Minibinder design against a DUF3859 domain-containing protein

The site on this DUF3859 domain-containing protein posed a mixed chemical problem. An exposed strand offered backbone groups for hydrogen bonding, while the nonpolar side chains around it lay among acidic and basic ones. A binder had to cover the greasy surface without stranding polar groups away from water.

Target sequence: MQHFRFATMTVLLLAAGLTQAEVRVQGPVEAGVFISQHRDFQPGERVLTQSNQQIEQTTVVPAKLGTKFGMRYTLTGKTVDGEPLTLLYLTPGVVGADGRRHDKFVVTQKLVPDASRDVMAFEFSENHEVVPGEWHFLLFQGDRKLAEQRFEVR

Starting binder, 65 residues: GEEDYEEWDVALTEKDREGLSPEDRAQRTIRVRVPKSLGYLSPRLRQYINAIVDAILAARRRRAQ

Co-folded model of the target and the binder:
């Protein structure tokens, strides 16, 4: 008899969890290098891109200061107070000016329901960030992986 | 009008994020509206964008205190 009461409580908790809208990627993911005509980029210079900047679709990324690369996609199910996204950037090991090694960067991104397209990108703004090797971008909502892309920086 | 403007995304550097609250420090970009007449990646466009970004960052730093 105790098993029926426990099972009922479990079902109610699952139903409550299912009432929240889930974010999903809809349609294709554009992945690659954001095209720019900027030359002679200087360390510490802000990387500037137009919001509608063309992306050269590629998994091979130049190991060059000023490069912006990543993913652009459409998200459905966004709400003003929805669970934020986690942007996880796995790196080959970025050693900062302080000598600390960063195998990953983690960004929490609030949902912006009015944005027609969303971006997960990394910009080489400092020489120490330009690390050749495999970079792996993962987009999550909670424990749910929404998108991922591997890049070869060389 | 609005059709005379375009939007640019500005990647914040490590220095830009210094002195910000943890929430603000997690933001990697700022979107800026820019008159199209300034020109693609021109010195005037960069100066305009940098002035706006500097003002936004100054305000964010003040609220972190």
């Amino acid at each position: 008899m105790q098993h029926f009461r426990f099972a009922t409580m479990t079902v109610l908790l699952l139903a409550a969890g299912l009432t929240q809208a889930e974010v999903r990627v809809q349609g294709p993911v554009e992945a690659g290098v954001f095209i720019s005509q900027h030359r002679d980029f200087q360390p510490g210079e802000r990387v500037l891109t137009q919001s509608n900047q063309q992306i050269e679709q590629t998994t091979v990324v130049p190991a060059k200061l000023g490069t912006k690369f990543g993913m652009r996609y459409t998200l459905t199910g966004k709400t003003v107070d929805g669970e934020p996204l986690t942007l996880l950037y796995l790196t080959p090991g970025v050693v900062g000016a302080d000598g600390r090694r960063h195998d990953k960067f983690v960004v929490t991104q609030k949902l912006v329901p009015d944005a027609s397209r969303d971006v997960m990108a990394f910009e080489f703004s400092e020489n120490h960030e330009v690390v050749p090797g495999e970079w792996h971008f993962l987009l999550f909502q909670g424990d749910r992986k929404l998108a991922e892309q591997r890049f070869e920086v060389r | 009008g609005e059709e005379d403007y375009e939007e640019w995304d500005v990647a914040l550097t490590e220095k830009d994020r210094e002195g910000l609250s943890p929430e603000d420090r997690a933001q990697r970009t700022i979107r800026v509206r820019v008159p199209k007449s300034l020109g693609y990646l021109s010195p005037r466009l960069r100066q305009y964008i940098n002035a706006i970004v500097d003002a936004i960052l100054a305000a964010r730093r003040r609220r972190a205190q």

All structures and binding effects described here were computed, not measured.

In the starting model, binder E7, D9 and A11 paired backbone to backbone with target S51, T49 and V47. Binder helix 2 lay over target R46 and L48, and a binder loop reached toward target F122 and H128.

1. With E14D applied, binding was predicted to improve. Binder E14, in a loop, had hydrogen-bonded to target H128 close to the like charge of E129. The shorter aspartate kept that bond and added a backbone hydrogen bond to target E126, while binder R17 gained a salt bridge to target E129. The loop may have settled better despite the neighbouring acids. This became the best design so far.

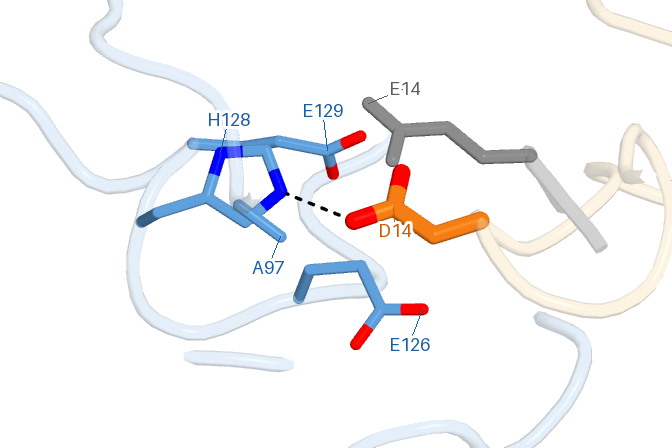
E14D beside target E126, H128 and E129, with the old side chain in gray, the new one in orange and target residues in blue. Here and below, any dashes link polar atoms that lie close in one sampled model; only those that persist from model to model count as bonds in the text.

2. Under D9N/T13S/R28Q/R31K, the modelled interaction was strongly disfavoured. No reliable binding arrangement emerged. Binder D9 had formed a salt bridge with target K68, T13 had rested on target G44 and R46, R28 had met target V107, F122 and E129, and R31 had grazed target S51. Two charges vanished together, and this mutant alone could not assign the blame.

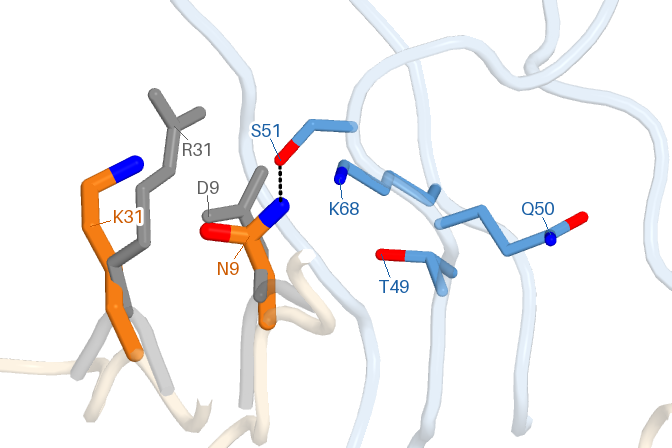
D9N and R31K near target T49, Q50, S51 and K68.

3. A11N, compared with the best design so far, was predicted to reduce affinity. At this end of the binder's first strand, alanine had nestled against target V47 and E123. Asparagine kept the backbone pairing but lost the side-chain contact with V47, suggesting that a larger, polar amide suited the spot less well than a methyl group.

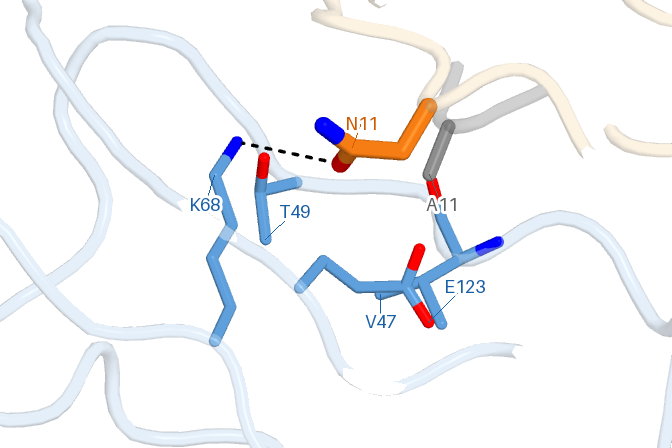
A11N near target V47, T49, K68 and E123.

4. When R28Q was applied alone, predicted binding weakened sharply. The binder's loop arginine had lain against target V107 and F122 and paired its charge with E129. With the shorter, neutral glutamine, the complex could not be modelled dependably, so this substitution was enough to explain the result of mutant 2.

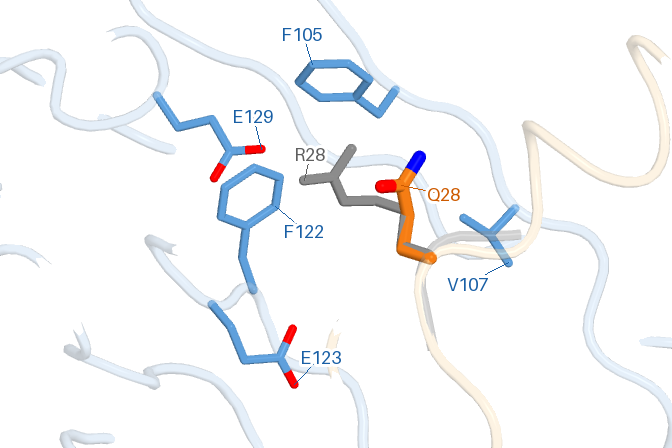
R28Q, laid onto the earlier design's pose, near target V107, F122 and E129.

5. The D14Q mutant was modelled to bind about as tightly as the best design so far. Glutamine only brushed target H128 and gave up the bond to E126. The salt bridges from binder D9 and R17 also disappeared, as did a hydrogen bond from binder Q27 to the backbone of target T108. Removing a negative charge from an acidic patch may have offset these losses. D14 was retained.

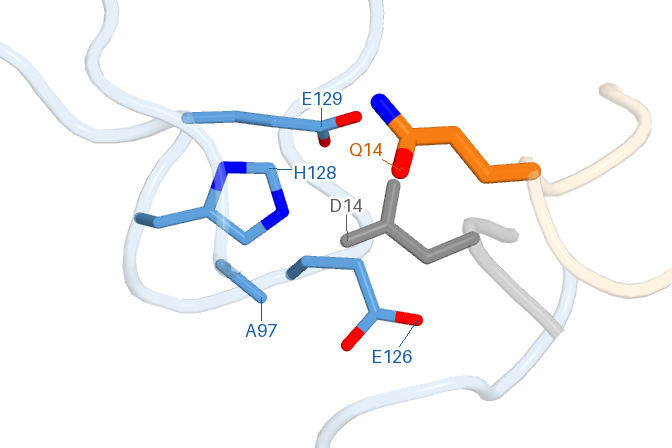
D14Q beside target E126, H128 and E129.

6. With W8V applied, binding was expected to fall steeply. Binder W8, within the paired strand, had spread its indole ring over target L48, T49 and Q50. The valine mutant gave no trustworthy complex. Valine favours strands, but it probably covered too little of this surface.

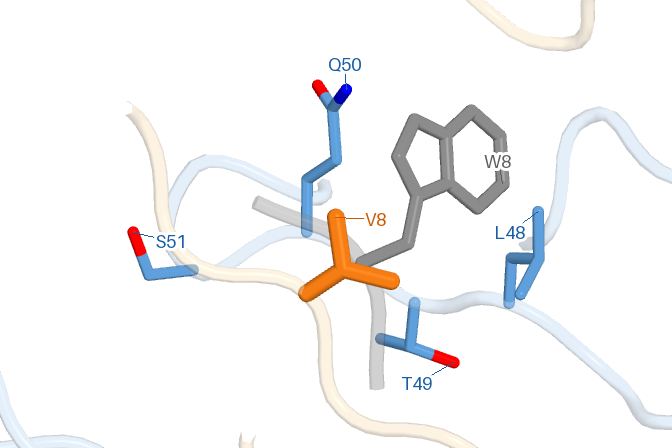
W8V beside target L48, T49, Q50 and S51.

7. Under W8L/A11M/V53Y/L57W, the predicted interaction was heavily disfavoured. The binder found no convincing placement. The substitutions removed the indole and enlarged the side chain facing target V47, along with two in helix 2 at target R46, where V53 had made close contact and L57 only a glancing one. Lost coverage and crowding were both plausible but could not be separated.

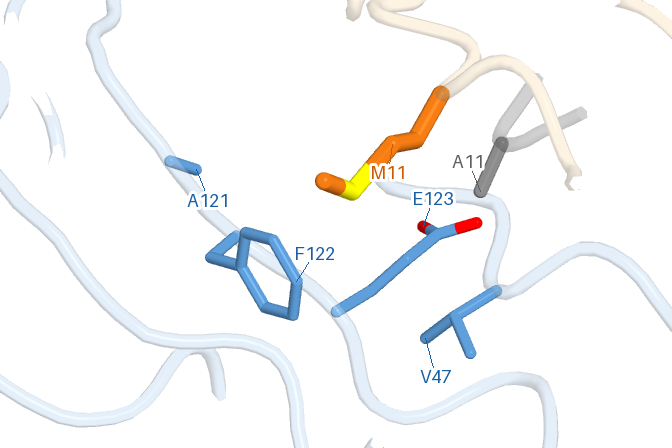
A11M near target V47, A121, F122 and E123.

8. W8S was predicted to reduce affinity greatly. Serine hydrogen-bonded to the backbone of target T49, and binder E6 and L41 made new contacts nearby. However, the ring's coverage was gone, binder V10 left target L48, and the D9 and R17 salt bridges broke. Added hydrogen bonds apparently could not replace a broad nonpolar contact.

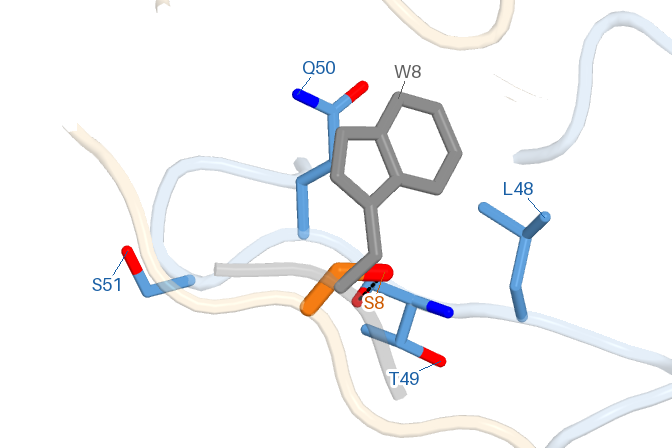
W8S beside target L48, T49, Q50 and S51.

9. When W8L was applied alone, modelled binding weakened greatly. Leucine reached only target Q50 of the stretch that tryptophan had covered, and binder I49 lost touch with target L48. Hydrophobicity alone seemed insufficient without the size and flat shape of the ring.

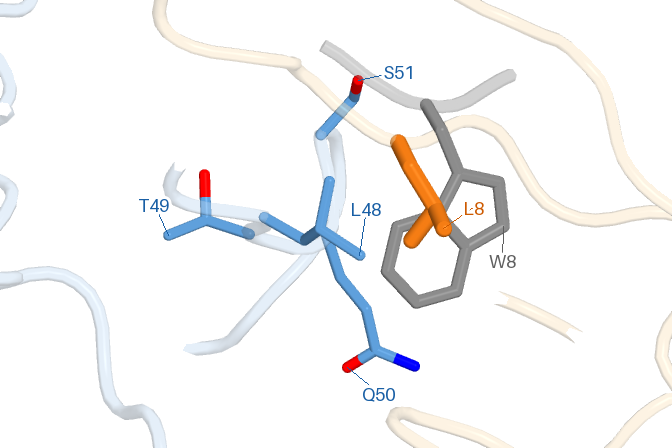
W8L beside target L48, T49, Q50 and S51.

10. The R28D mutant was predicted to bind far less tightly than the best design so far. It yielded no credible complex. Aspartate lacked the reach that had brought arginine to target V107 and F122, and it would probably have been repelled by target E123 and E129.

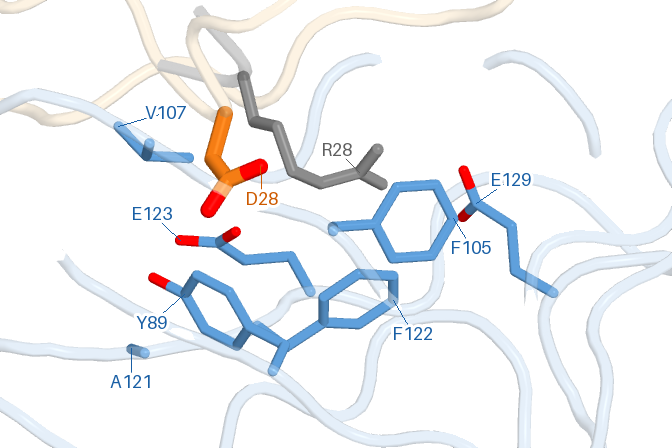
R28D, laid onto the earlier design's pose, near target V107, F122, E123 and E129.

11. With R28N applied, predicted binding was much reduced. Again no dependable arrangement replaced arginine's contacts with target V107, F122 and E129. Asparagine is about the size of aspartate but neutral, so repulsion was unlikely to be the whole problem at this position.

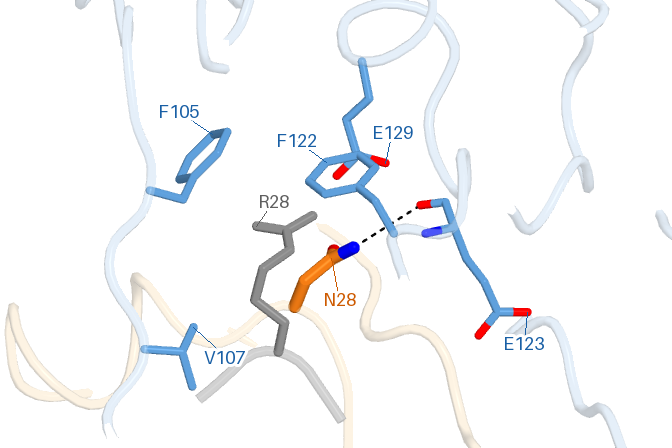
R28N near target V107, F122, E123 and E129.

12. Under R28K, the computed interaction was disfavoured. Lysine kept the salt bridge to target E129 and hydrogen-bonded to target S125 and the backbone of E123, while binder D9, L12 and T29 gained contacts. It no longer lay against target V107 and F122. The loss was milder than with the other replacements, suggesting that a long cation helped but that arginine's flat guanidinium group suited the nonpolar patch better.

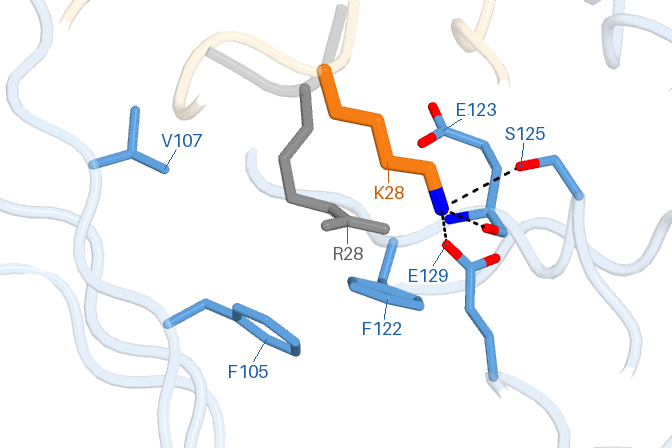
R28K near target V107, F122, E123, S125 and E129.

13. W8K was predicted to lower affinity drastically. The binder could not be placed with any certainty. Lysine offered length, but a thin, flexible chain with a charged tip was probably a poor substitute for the ring over target L48, T49 and Q50.

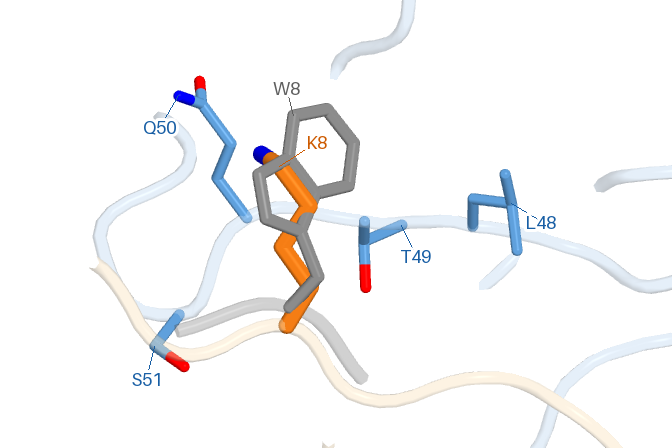
W8K, laid onto the earlier design's pose, beside target L48, T49, Q50 and S51.

14. When A11T was applied, predicted binding dropped sharply. Threonine kept alanine's contacts with target V47 and E123 and added a hydrogen bond to E123. Binder R28 also bonded to that residue's backbone, while binder R17 lost its salt bridge. These contacts did not explain so large a drop, although, as with asparagine, the site may have had little room for a bigger polar group.

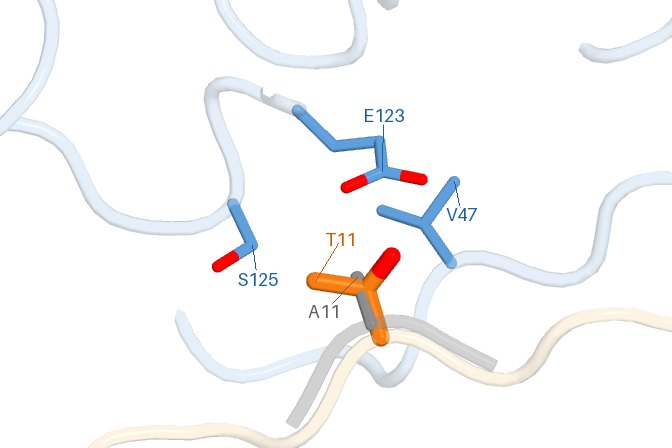
A11T near target V47, E123 and S125.

15. The D9N/D14Y/R28V/N50W mutant was expected to bind far less tightly than the best design so far. No reliable complex was obtained. It removed the charge facing target K68, placed bulky rings where the binder had hydrogen-bonded to target H128 and R46, and shortened residue 28. Losing that arginine was a likely cause, but the valine was never tested alone.

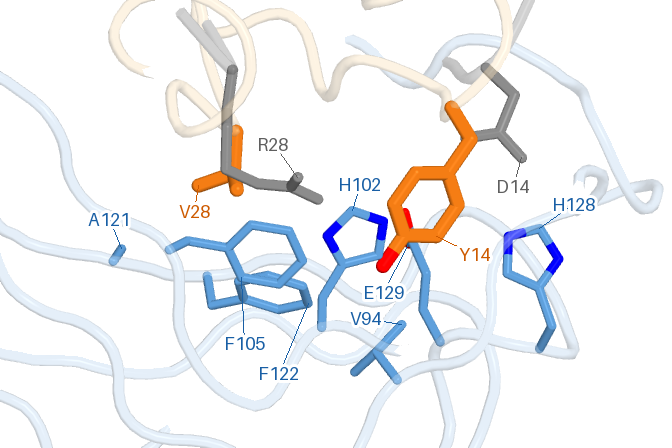
D14Y and R28V near target F105, F122, H128 and E129.

16. With R28P applied, modelled binding was severely reduced. The binder again had no well-defined position. Proline offered neither the reach toward target V107 and F122 nor a charge for E129, and its ring may also have distorted the loop.

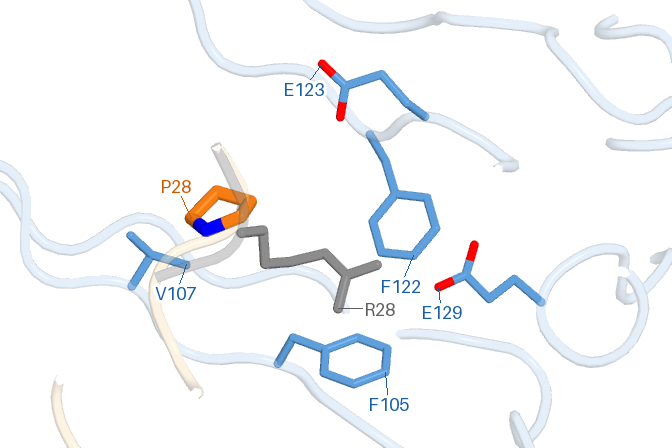
R28P, laid onto the earlier design's pose, near target V107, F122 and E129.

17. Under Y5E/D14G/S37D/N50S, the predicted interaction was favoured. Binder positions 5 and 37 had no lasting target contact before or after. G14 only skimmed target E126, and S50 lost the hydrogen bond to target R46. Binder R17 and R28 both lost their salt bridges to target E129, but R28 extended onto target Y89 and binder L41 met target L48. Better nonpolar contact or less repulsion at position 14 may have helped, though no single substitution could be credited. All four were carried forward as the best design so far.

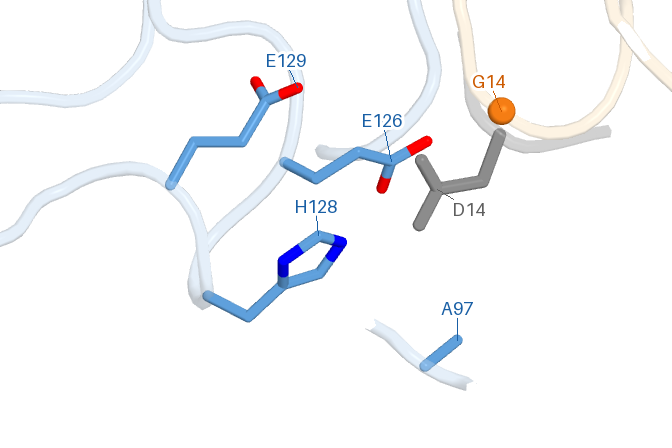
D14G beside target E126, H128 and E129.

18. Y48F was predicted to leave affinity about the same. This residue in binder helix 2 made no persistent target contact with or without its hydroxyl group. A salt bridge appeared between binder R28 and target E123 without evident benefit, and the tyrosine was kept.

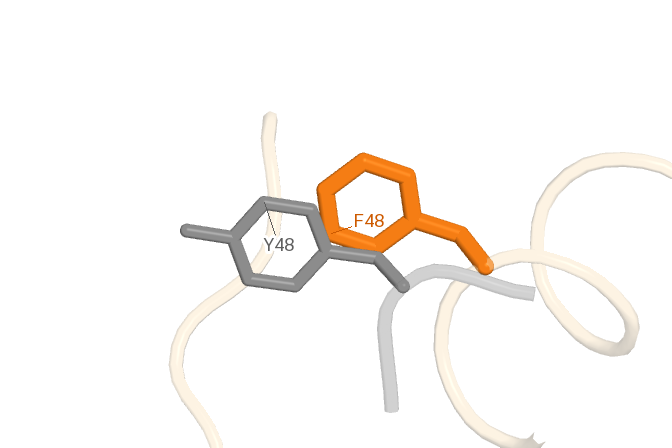
Y48F, with no target residue close enough to be drawn.

19. When R46Q was applied to the binder, predicted binding strengthened. The arginine in helix 2 had formed a salt bridge with target E45, whereas glutamine only lightly touched target L48. The contacts did not explain the gain, although removing a positive charge from the helix facing the target's own R46 may have helped. The substitution was kept.

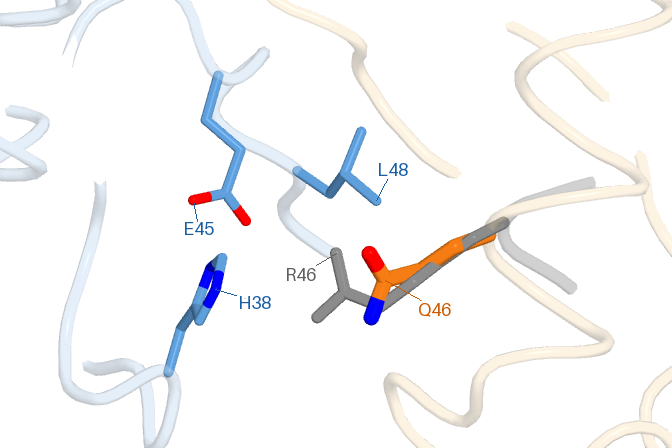
Binder R46Q near target H38, E45 and L48.

The best design overall was mutant 19, which differed from the start by Y5E/E14G/S37D/R46Q/N50S. It was predicted to bind far better than the starting binder, with a confidently modelled interface.

Final binder: GEEDEEEWDVALTGKDREGLSPEDRAQRTIRVRVPKDLGYLSPRLQQYISAIVDAILAARRRRAQ

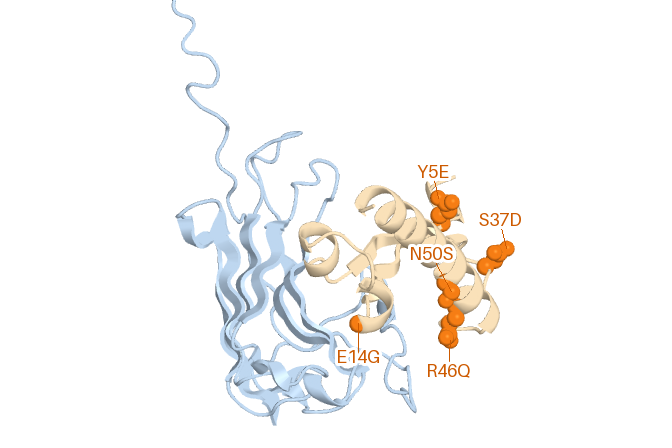
The whole final complex, with the target in pale blue, the binder in pale orange and the side chains that differ from the start as orange spheres.

For this target, the predictions favoured a binder strand paired with target V47, T49 and S51, carrying a broad tryptophan at position 8 over target L48 to Q50 and a small alanine at position 11. They also favoured arginine at binder position 28, lying against target Y89, V107 and F122 with an acidic partner nearby. In the final model, binder V10, L41 and I49 covered target L48, D16 and D54 paired with target R46, and D9 paired with target K68, though none of these was tested alone. Binder position 14 tolerated neutral residues, and position 46 did better with glutamine than arginine. The changes to avoid were smaller or nonaromatic residues at 8, larger polar ones at 11 and any of the tested replacements at 28, even where they added hydrogen bonds.